# Substitutions in an antibody Fv against ribosome-binding factor A

The target is ribosome-binding factor A from unclassified Candidatus Omnitrophota.

Target sequence: MSLRMQKVNSELRRQLMEIIQQEVDDPNVGVLSITRVDTTNDLREAKVYFSLLDETQIARVQNILDKMNKFLRVSLGKRTHLKILPELRFIPDDTIRYSVDIYTRIEEIKKEEETRNNEHQENHQEDKQQ

Starting Fv, with VH and VL each numbered sequentially: VH: EVQLVQSGAEVKKPGESLKISCKGSGYRFTYYWIGWVRQMPGKGLEWMGIILPDASVTRYSPSFQGQVTISADKSITTAYLQWSSLKASDTAMYYCARISPKYPDPFGHWGQGTLVTVSS VL: DIVMTQTPLSSPVTLGQPASISCRSSQSLLDEDGDTFLYWLQQRPGQPPRLLIYEASNRASGVPDRFSGSGAGTDFTLKISRVEAEDVGVYYCMQNLQLPYTFGGGTKVEIK

This is the structural model for those sequences.
Amino acid sequence: MSLRMQKVNSELRRQLMEIIQQEVDDPNVGVLSITRVDTTNDLREAKVYFSLLDETQIARVQNILDKMNKFLRVSLGKRTHLKILPELRFIPDDTIRYSVDIYTRIEEIKKEEETRNNEHQENHQEDKQQ
Amino acid sequence: EVQLVQSGAEVKKPGESLKISCKGSGYRFTYYWIGWVRQMPGKGLEWMGIILPDASVTRYSPSFQGQVTISADKSITTAYLQWSSLKASDTAMYYCARISPKYPDPFGHWGQGTLVTVSS
Amino acid sequence: DIVMTQTPLSSPVTLGQPASISCRSSQSLLDEDGDTFLYWLQQRPGQPPRLLIYEASNRASGVPDRFSGSGAGTDFTLKISRVEAEDVGVYYCMQNLQLPYTFGGGTKVEIK
């Protein structure tokens, strides 16, 4: 990925977070994070990855964001210097959930090792859903 | 026209593996969640889980977490429901349904169902 | 989990007479945008479920106007103004406000 595309993705991520935080009244949308943006080289489409604190709302929040696509693109046009504004596609980001699961497991193993002080065994378990 | 076409009926023994399919057509497959629903003989509907094929993001009902695997192959616009080791209690009709991100058609498209029979 | 409770379990009805089905959720199905996440499904004998009503009160495409949905918050009703032979089947309410999605236990409508 080129340096130009890295800058485009970073700027889109930042601007989308600001627009959503400022303009959207739904509390579940207000607590989301835009974690990554992957824009095609021709600037026609951008995959916008998001995460939520409340996993039960993931499909509903995606639907809300998709319904706001035109509004978000117009708002981006007012805030960016891009010649072409990409179509936005919102995709849930499971990377953070997966990382939290692994971190929790590692902390459990470290705690067991500290307690025993003489046994060392690493167990990696992935609770990956996908 | 939006269609969900499921694989045919299955007769299996306990302990065997199984993967049933739901092929979507007439729409952009990766843009919509696909859900799986179980109906045990003479019983109601139970939601099992959903998948968004583009990112393979899945969410399971707690009752089915760890019991089945939901997956998709976007190159052939197909979602799957899979067991590693079937039990007699898995005997049921299984439906897939498209979950629309846009009103007014959430749950407006269902597959025809796949009957799974697990017996000794 | 949002529990969905349907009554009655069975509704035998004379042809041409009305039928009424109740669904109660354990918590409000109204979101902060004013949308209601309550749906009614029809399952005729030997067939997959079919969407009848979305967002509590809106008929899905191709659904006859003798079907109507009403209610808000936690209490919802499906009415069939004049039951026809083709209306025999099991009716389910369901919610998709939050995961896990849940269904009512079903109401069997049959001709007596």

Every structure and effect described here comes from comparing computer predictions of the complex, not from measurement.

## 1. VH Y31Q

In the starting design, which is the first parent, VH Y31 in CDR-H1 rests against target R89. Replacing it with glutamine is predicted to stabilize the complex, and this variant becomes the parent.

VH Q31 only grazes target R89. VH T30 loses its backbone hydrogen bond to that arginine, and VH W33 and L52 stop packing against target I58 and P92, respectively, while VH R59 gains contact with target R97. These changes do not readily explain the gain, but the aromatic ring appears dispensable.

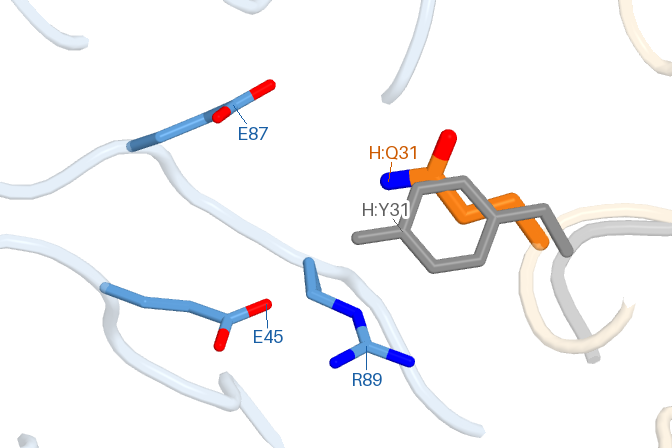
VH Y31Q beside target E45, E87 and R89, with the old side chain in gray, the new one in orange and target residues in blue. The close-ups each come from a single predicted structure, whose polar contacts are dashed; the text follows the consensus of the predictions, so the two can differ.

## 2. VH K102S

VH K102, in CDR-H3, brushes target N63 and D66. Serine here gives a predicted loss, so the lysine stays.

The serine lies against target K67, and VH L52 regains target P92, yet this added packing does not help overall. One possibility is that lysine's positive charge is useful near the acidic target D66, even without a salt bridge.

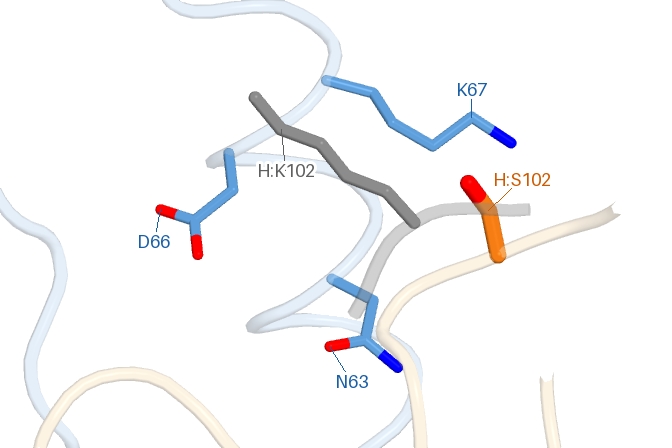
VH K102S with target N63, D66 and K67.

## 3. VH P104Y

This variant puts tyrosine in place of VH P104, a CDR-H3 residue with no consistent target contact. The substitution is predicted to destabilize the complex greatly and is dropped.

The variant cannot be placed reliably on the target, so its contacts are unknown. Proline restricts the backbone, and it may hold the loop in a useful shape; a bulky tyrosine may also be hard to accommodate.

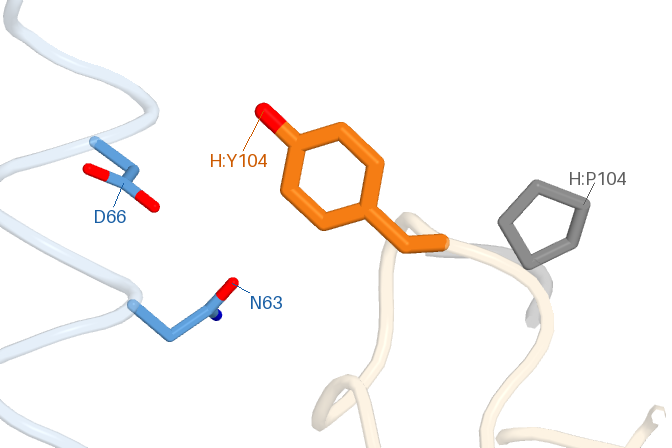
VH P104Y overlaid on the parent's pose, with target N63 and D66.

## 4. VH V57T and VL D31P

VH V57 in CDR-H2 sits against target P92 and D94. VL D31 in CDR-L1 packs against and hydrogen-bonds to target N28, and forms a salt bridge with target R60. Changing them to threonine and proline, respectively, brings a large predicted loss, and neither substitution is kept.

No trustworthy pose emerges. Proline removes the charge that pairs with target R60 and could distort CDR-L1, while threonine brings a hydroxyl to a partly nonpolar contact. Either or both could be responsible.

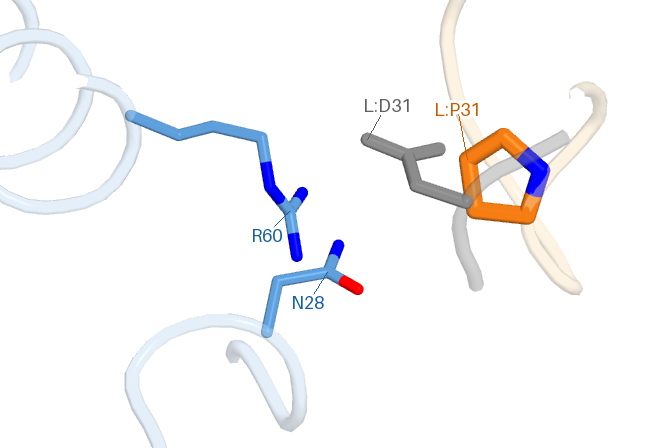
VL D31P overlaid on the parent's pose, with target N28 and R60.

## 5. VL Q98L

VL Q98, in CDR-L3, leans on target T56. With leucine in its place, the complex is predicted to be much less stable, and the parent is unchanged.

The leucine touches both target T56 and Q57, but neighboring VL L97 loses its backbone hydrogen bond to target Q57. Nonpolar contact with these polar helix residues is probably a poor exchange for that bond.

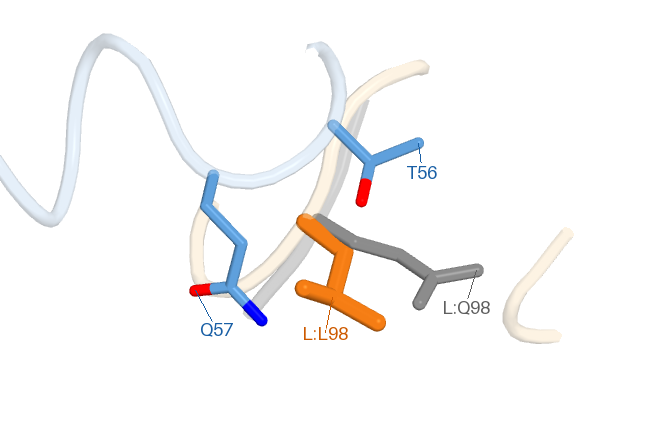
VL Q98L with target T56 and Q57.

## 6. VH K102P

Proline now replaces VH K102, the lysine in glancing contact with target N63 and D66. The result is a predicted loss, and lysine is retained.

The proline packs against target N63, and VH W33 recovers its contact with target I58. Serine and proline thus both add packing yet fare worse than lysine, which suggests that the long, positively charged side chain offers something neither can supply.

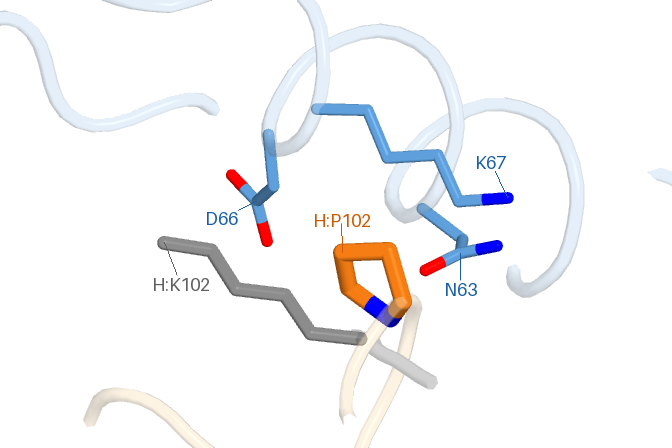
VH K102P with target N63, D66 and K67.

## 7. VH T30A and VL F37E

VH T30 in CDR-H1, which only skims target R89, becomes alanine. VL F37 in CDR-L1, which lies against target R60, becomes glutamate. Predicted stability is essentially unchanged, and the pair is not carried forward.

The alanine still skims target R89. The glutamate makes only marginal contact with target R60 and forms no salt bridge, while VH W33 gains packing against target Q62. Both substitutions may be tolerated, or their effects may cancel. Placing opposite charges near each other does not guarantee that they pair.

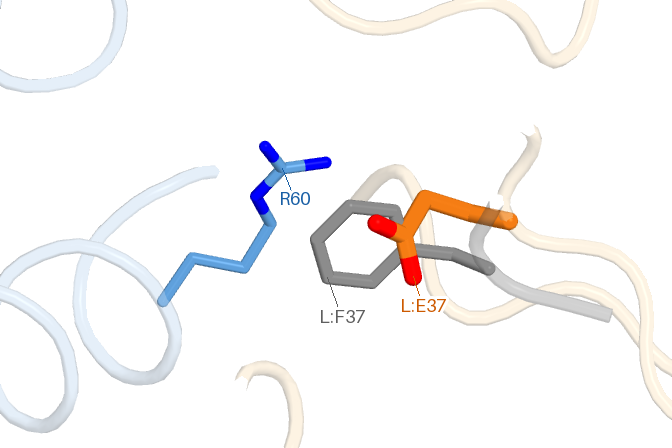
VL F37E with target R60.

## 8. VL L99R

VL L99 in CDR-L3 packs against target T56, and their backbones share a hydrogen bond. Arginine at this position is predicted to destabilize the complex severely, so leucine stays.

The modelled placement is too uncertain to show new contacts. Although arginine could make the same backbone bond, its long, charged side chain may not fit where leucine does, and so may keep the backbones apart.

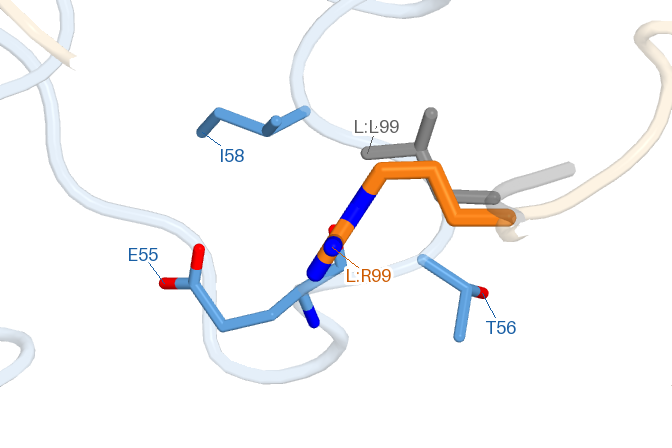
VL L99R overlaid on the parent's pose, with target E55, T56 and I58.

## 9. VL E32D

VL E32 in CDR-L1 contacts target P27 and makes a backbone hydrogen bond to target N28. Shortening it to aspartate produces a predicted loss, and the variant is set aside.

Aspartate still touches target P27, but lacks the bond to N28 and sits close to the like charge of target D26. Elsewhere, VH R59 loses its packing with target R97 and VL L97 its backbone bond to target Q57, although VH L52 regains target P92. Repulsion and weaker hydrogen bonding plausibly outweigh that recovery.

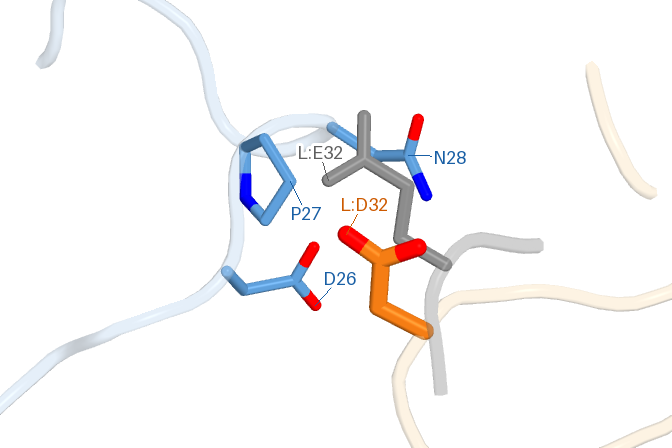
VL E32D with target D26, P27 and N28.

## 10. VH V57Y

Here VH V57, which rests on target P92 and D94, changes alone, to tyrosine. This is predicted to destabilize the complex, and the parent keeps valine.

The tyrosine hydrogen-bonds to target E55 and packs against target I58, P92 and D93. Nearby VH R59 gains packing with target E55 but loses its salt bridge to D94 and its contacts with I58 and R97. VL E32 also comes near the like-charged target D26. The large ring seems to make its contacts at the expense of VH R59.

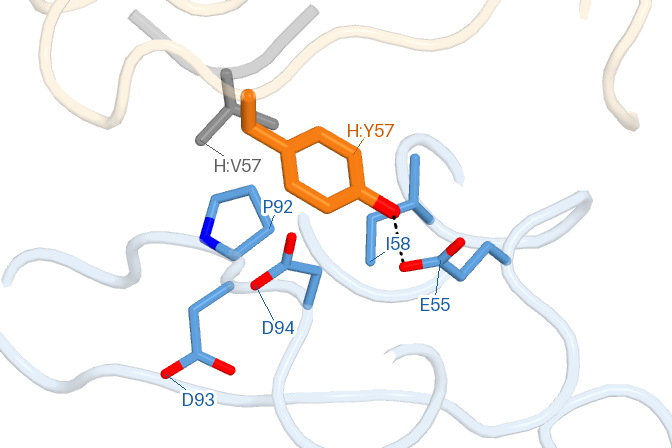
VH V57Y with target E55, I58, P92, D93 and D94.

## 11. VH P101Y

VH P101 in CDR-H3 touches target N63 and forms a backbone hydrogen bond with it. Tyrosine yields a predicted gain, making this variant, which also carries VH Y31Q, the new parent.

The tyrosine spreads across target A59, R60 and N63, and the backbone hydrogen bond now goes to target K67. VL E32 also gains packing against target N28. The likely benefit is that the broad ring covers a turn of helix that proline cannot span.

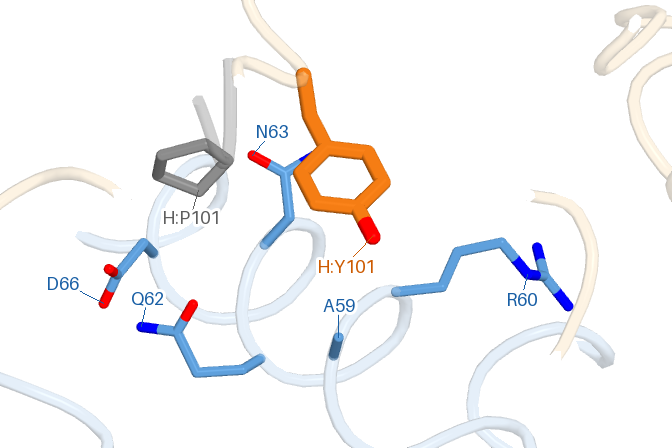
VH P101Y with target A59, R60, Q62, N63 and D66.

## 12. VH W33L and VL D33L

VH W33 in CDR-H1 packs against target A59, Q62 and P92 and hydrogen-bonds to Q62. VL D33 in CDR-L1 hydrogen-bonds to target N28 while lying near the like-charged target D26. Turning both into leucine causes a large predicted loss, and the parent stands.

The prediction settles on no dependable pose. Leucine lacks tryptophan's reach from helix to strand, and its side chain cannot hydrogen-bond at either site. These are plausible costs, but their shares cannot be separated.

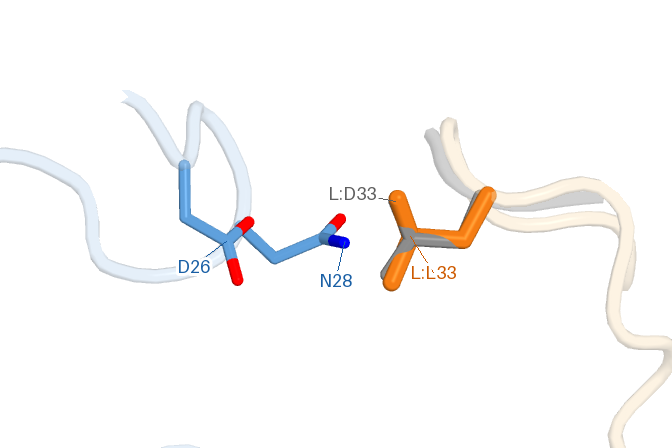
VL D33L overlaid on the parent's pose, with target D26 and N28.

## 13. VL D33S and VL L97I

VL D33, bonded to target N28 and close to target D26, now becomes serine. VL L97 in CDR-L3, which packs against target R60 and makes backbone hydrogen bonds to target Q57 and R60, becomes isoleucine. Together they are predicted to stabilize the complex, and both pass into the parent.

Serine preserves the hydrogen bond to target N28 without putting a negative charge beside D26. Isoleucine keeps the backbone bond to target Q57 but gives up the contacts with R60, and VH Y101 loses its backbone bond to target K67. Relief of repulsion is a reasonable explanation, though neither substitution is tested alone.

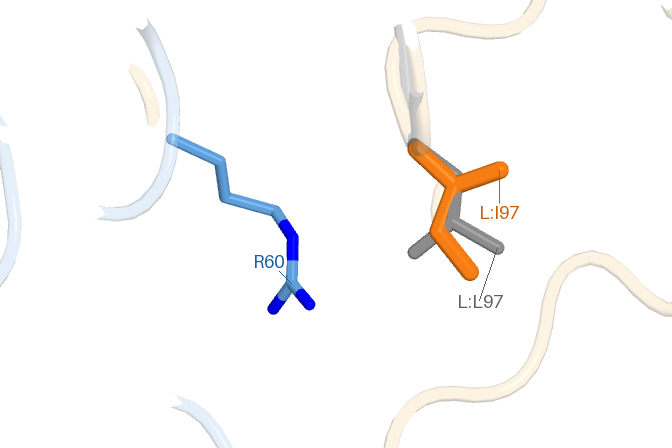
VL L97I with target R60.

## 14. VH Y101E

VH Y101 covers target A59, R60 and N63 in the parent. A large predicted loss follows its replacement by glutamate, so tyrosine is kept.

Glutamate retains only the contact with target N63 and makes no salt bridge to R60. Like proline, it leaves target A59 and R60 without packing from this position, supporting the inference that broad coverage of the helix matters here.

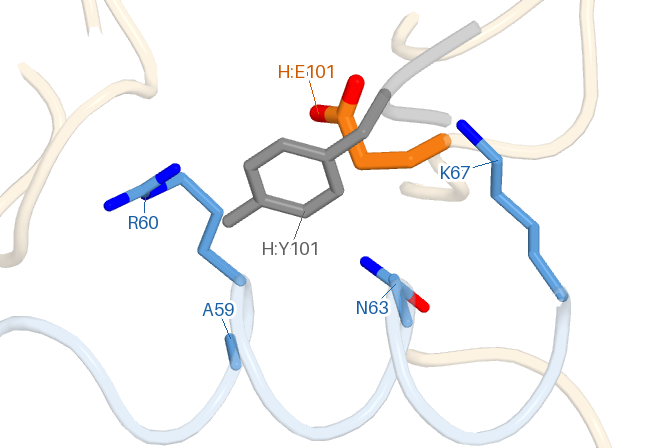
VH Y101E with target A59, R60, N63 and K67.

## The resulting design and what the target favors

The best design is variant 13, which carries VH Y31Q, VH P101Y, VL D33S and VL L97I. Its modelled interface is confident, and its predicted gain over the starting design is large.

Final Fv: VH: EVQLVQSGAEVKKPGESLKISCKGSGYRFTQYWIGWVRQMPGKGLEWMGIILPDASVTRYSPSFQGQVTISADKSITTAYLQWSSLKASDTAMYYCARISYKYPDPFGHWGQGTLVTVSS VL: DIVMTQTPLSSPVTLGQPASISCRSSQSLLDESGDTFLYWLQQRPGQPPRLLIYEASNRASGVPDRFSGSGAGTDFTLKISRVEAEDVGVYYCMQNIQLPYTFGGGTKVEIK

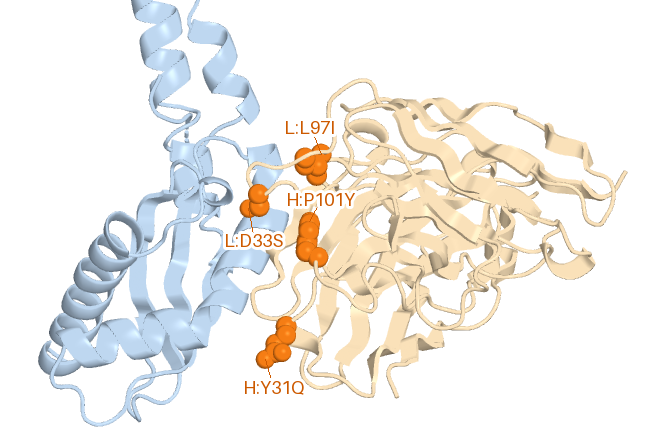
The whole final complex, with the target in pale blue, the binder in pale orange and side chains that differ from the start as orange spheres.

Along the target helix from E55 to K67, the predictions favor an aromatic ring at VH 101 covering target A59, R60 and N63. Beside it, VH W33 spans target A59, Q62 and P92, though its contribution is never isolated. Lysine is preferred at VH 102, and proline at VH 104 despite its lack of steady contact. In CDR-L3, they favor backbone hydrogen bonds from VL 97 and 99 to target Q57 and T56, with aliphatic side chains there and glutamine between them.

Around this center, the modelled interface pairs VH D54 with target R89, VH R59 with target E55 and D94, and VL D31 with target R60. A compact valine at VH 57 appears to leave room for VH R59. Near target D26 to N28, the predictions favor glutamate over aspartate at VL 32 and, less certainly, a small, neutral hydrogen-bonding residue at VL 33.

They disfavor tyrosine at VH 57 or 104, glutamate at VH 101, leucine at VL 98, arginine at VL 99, and probably negative charge close to target D26. Added packing tends to give a predicted loss when it costs a neighbor its salt bridge to target D94 or its backbone bond to target Q57.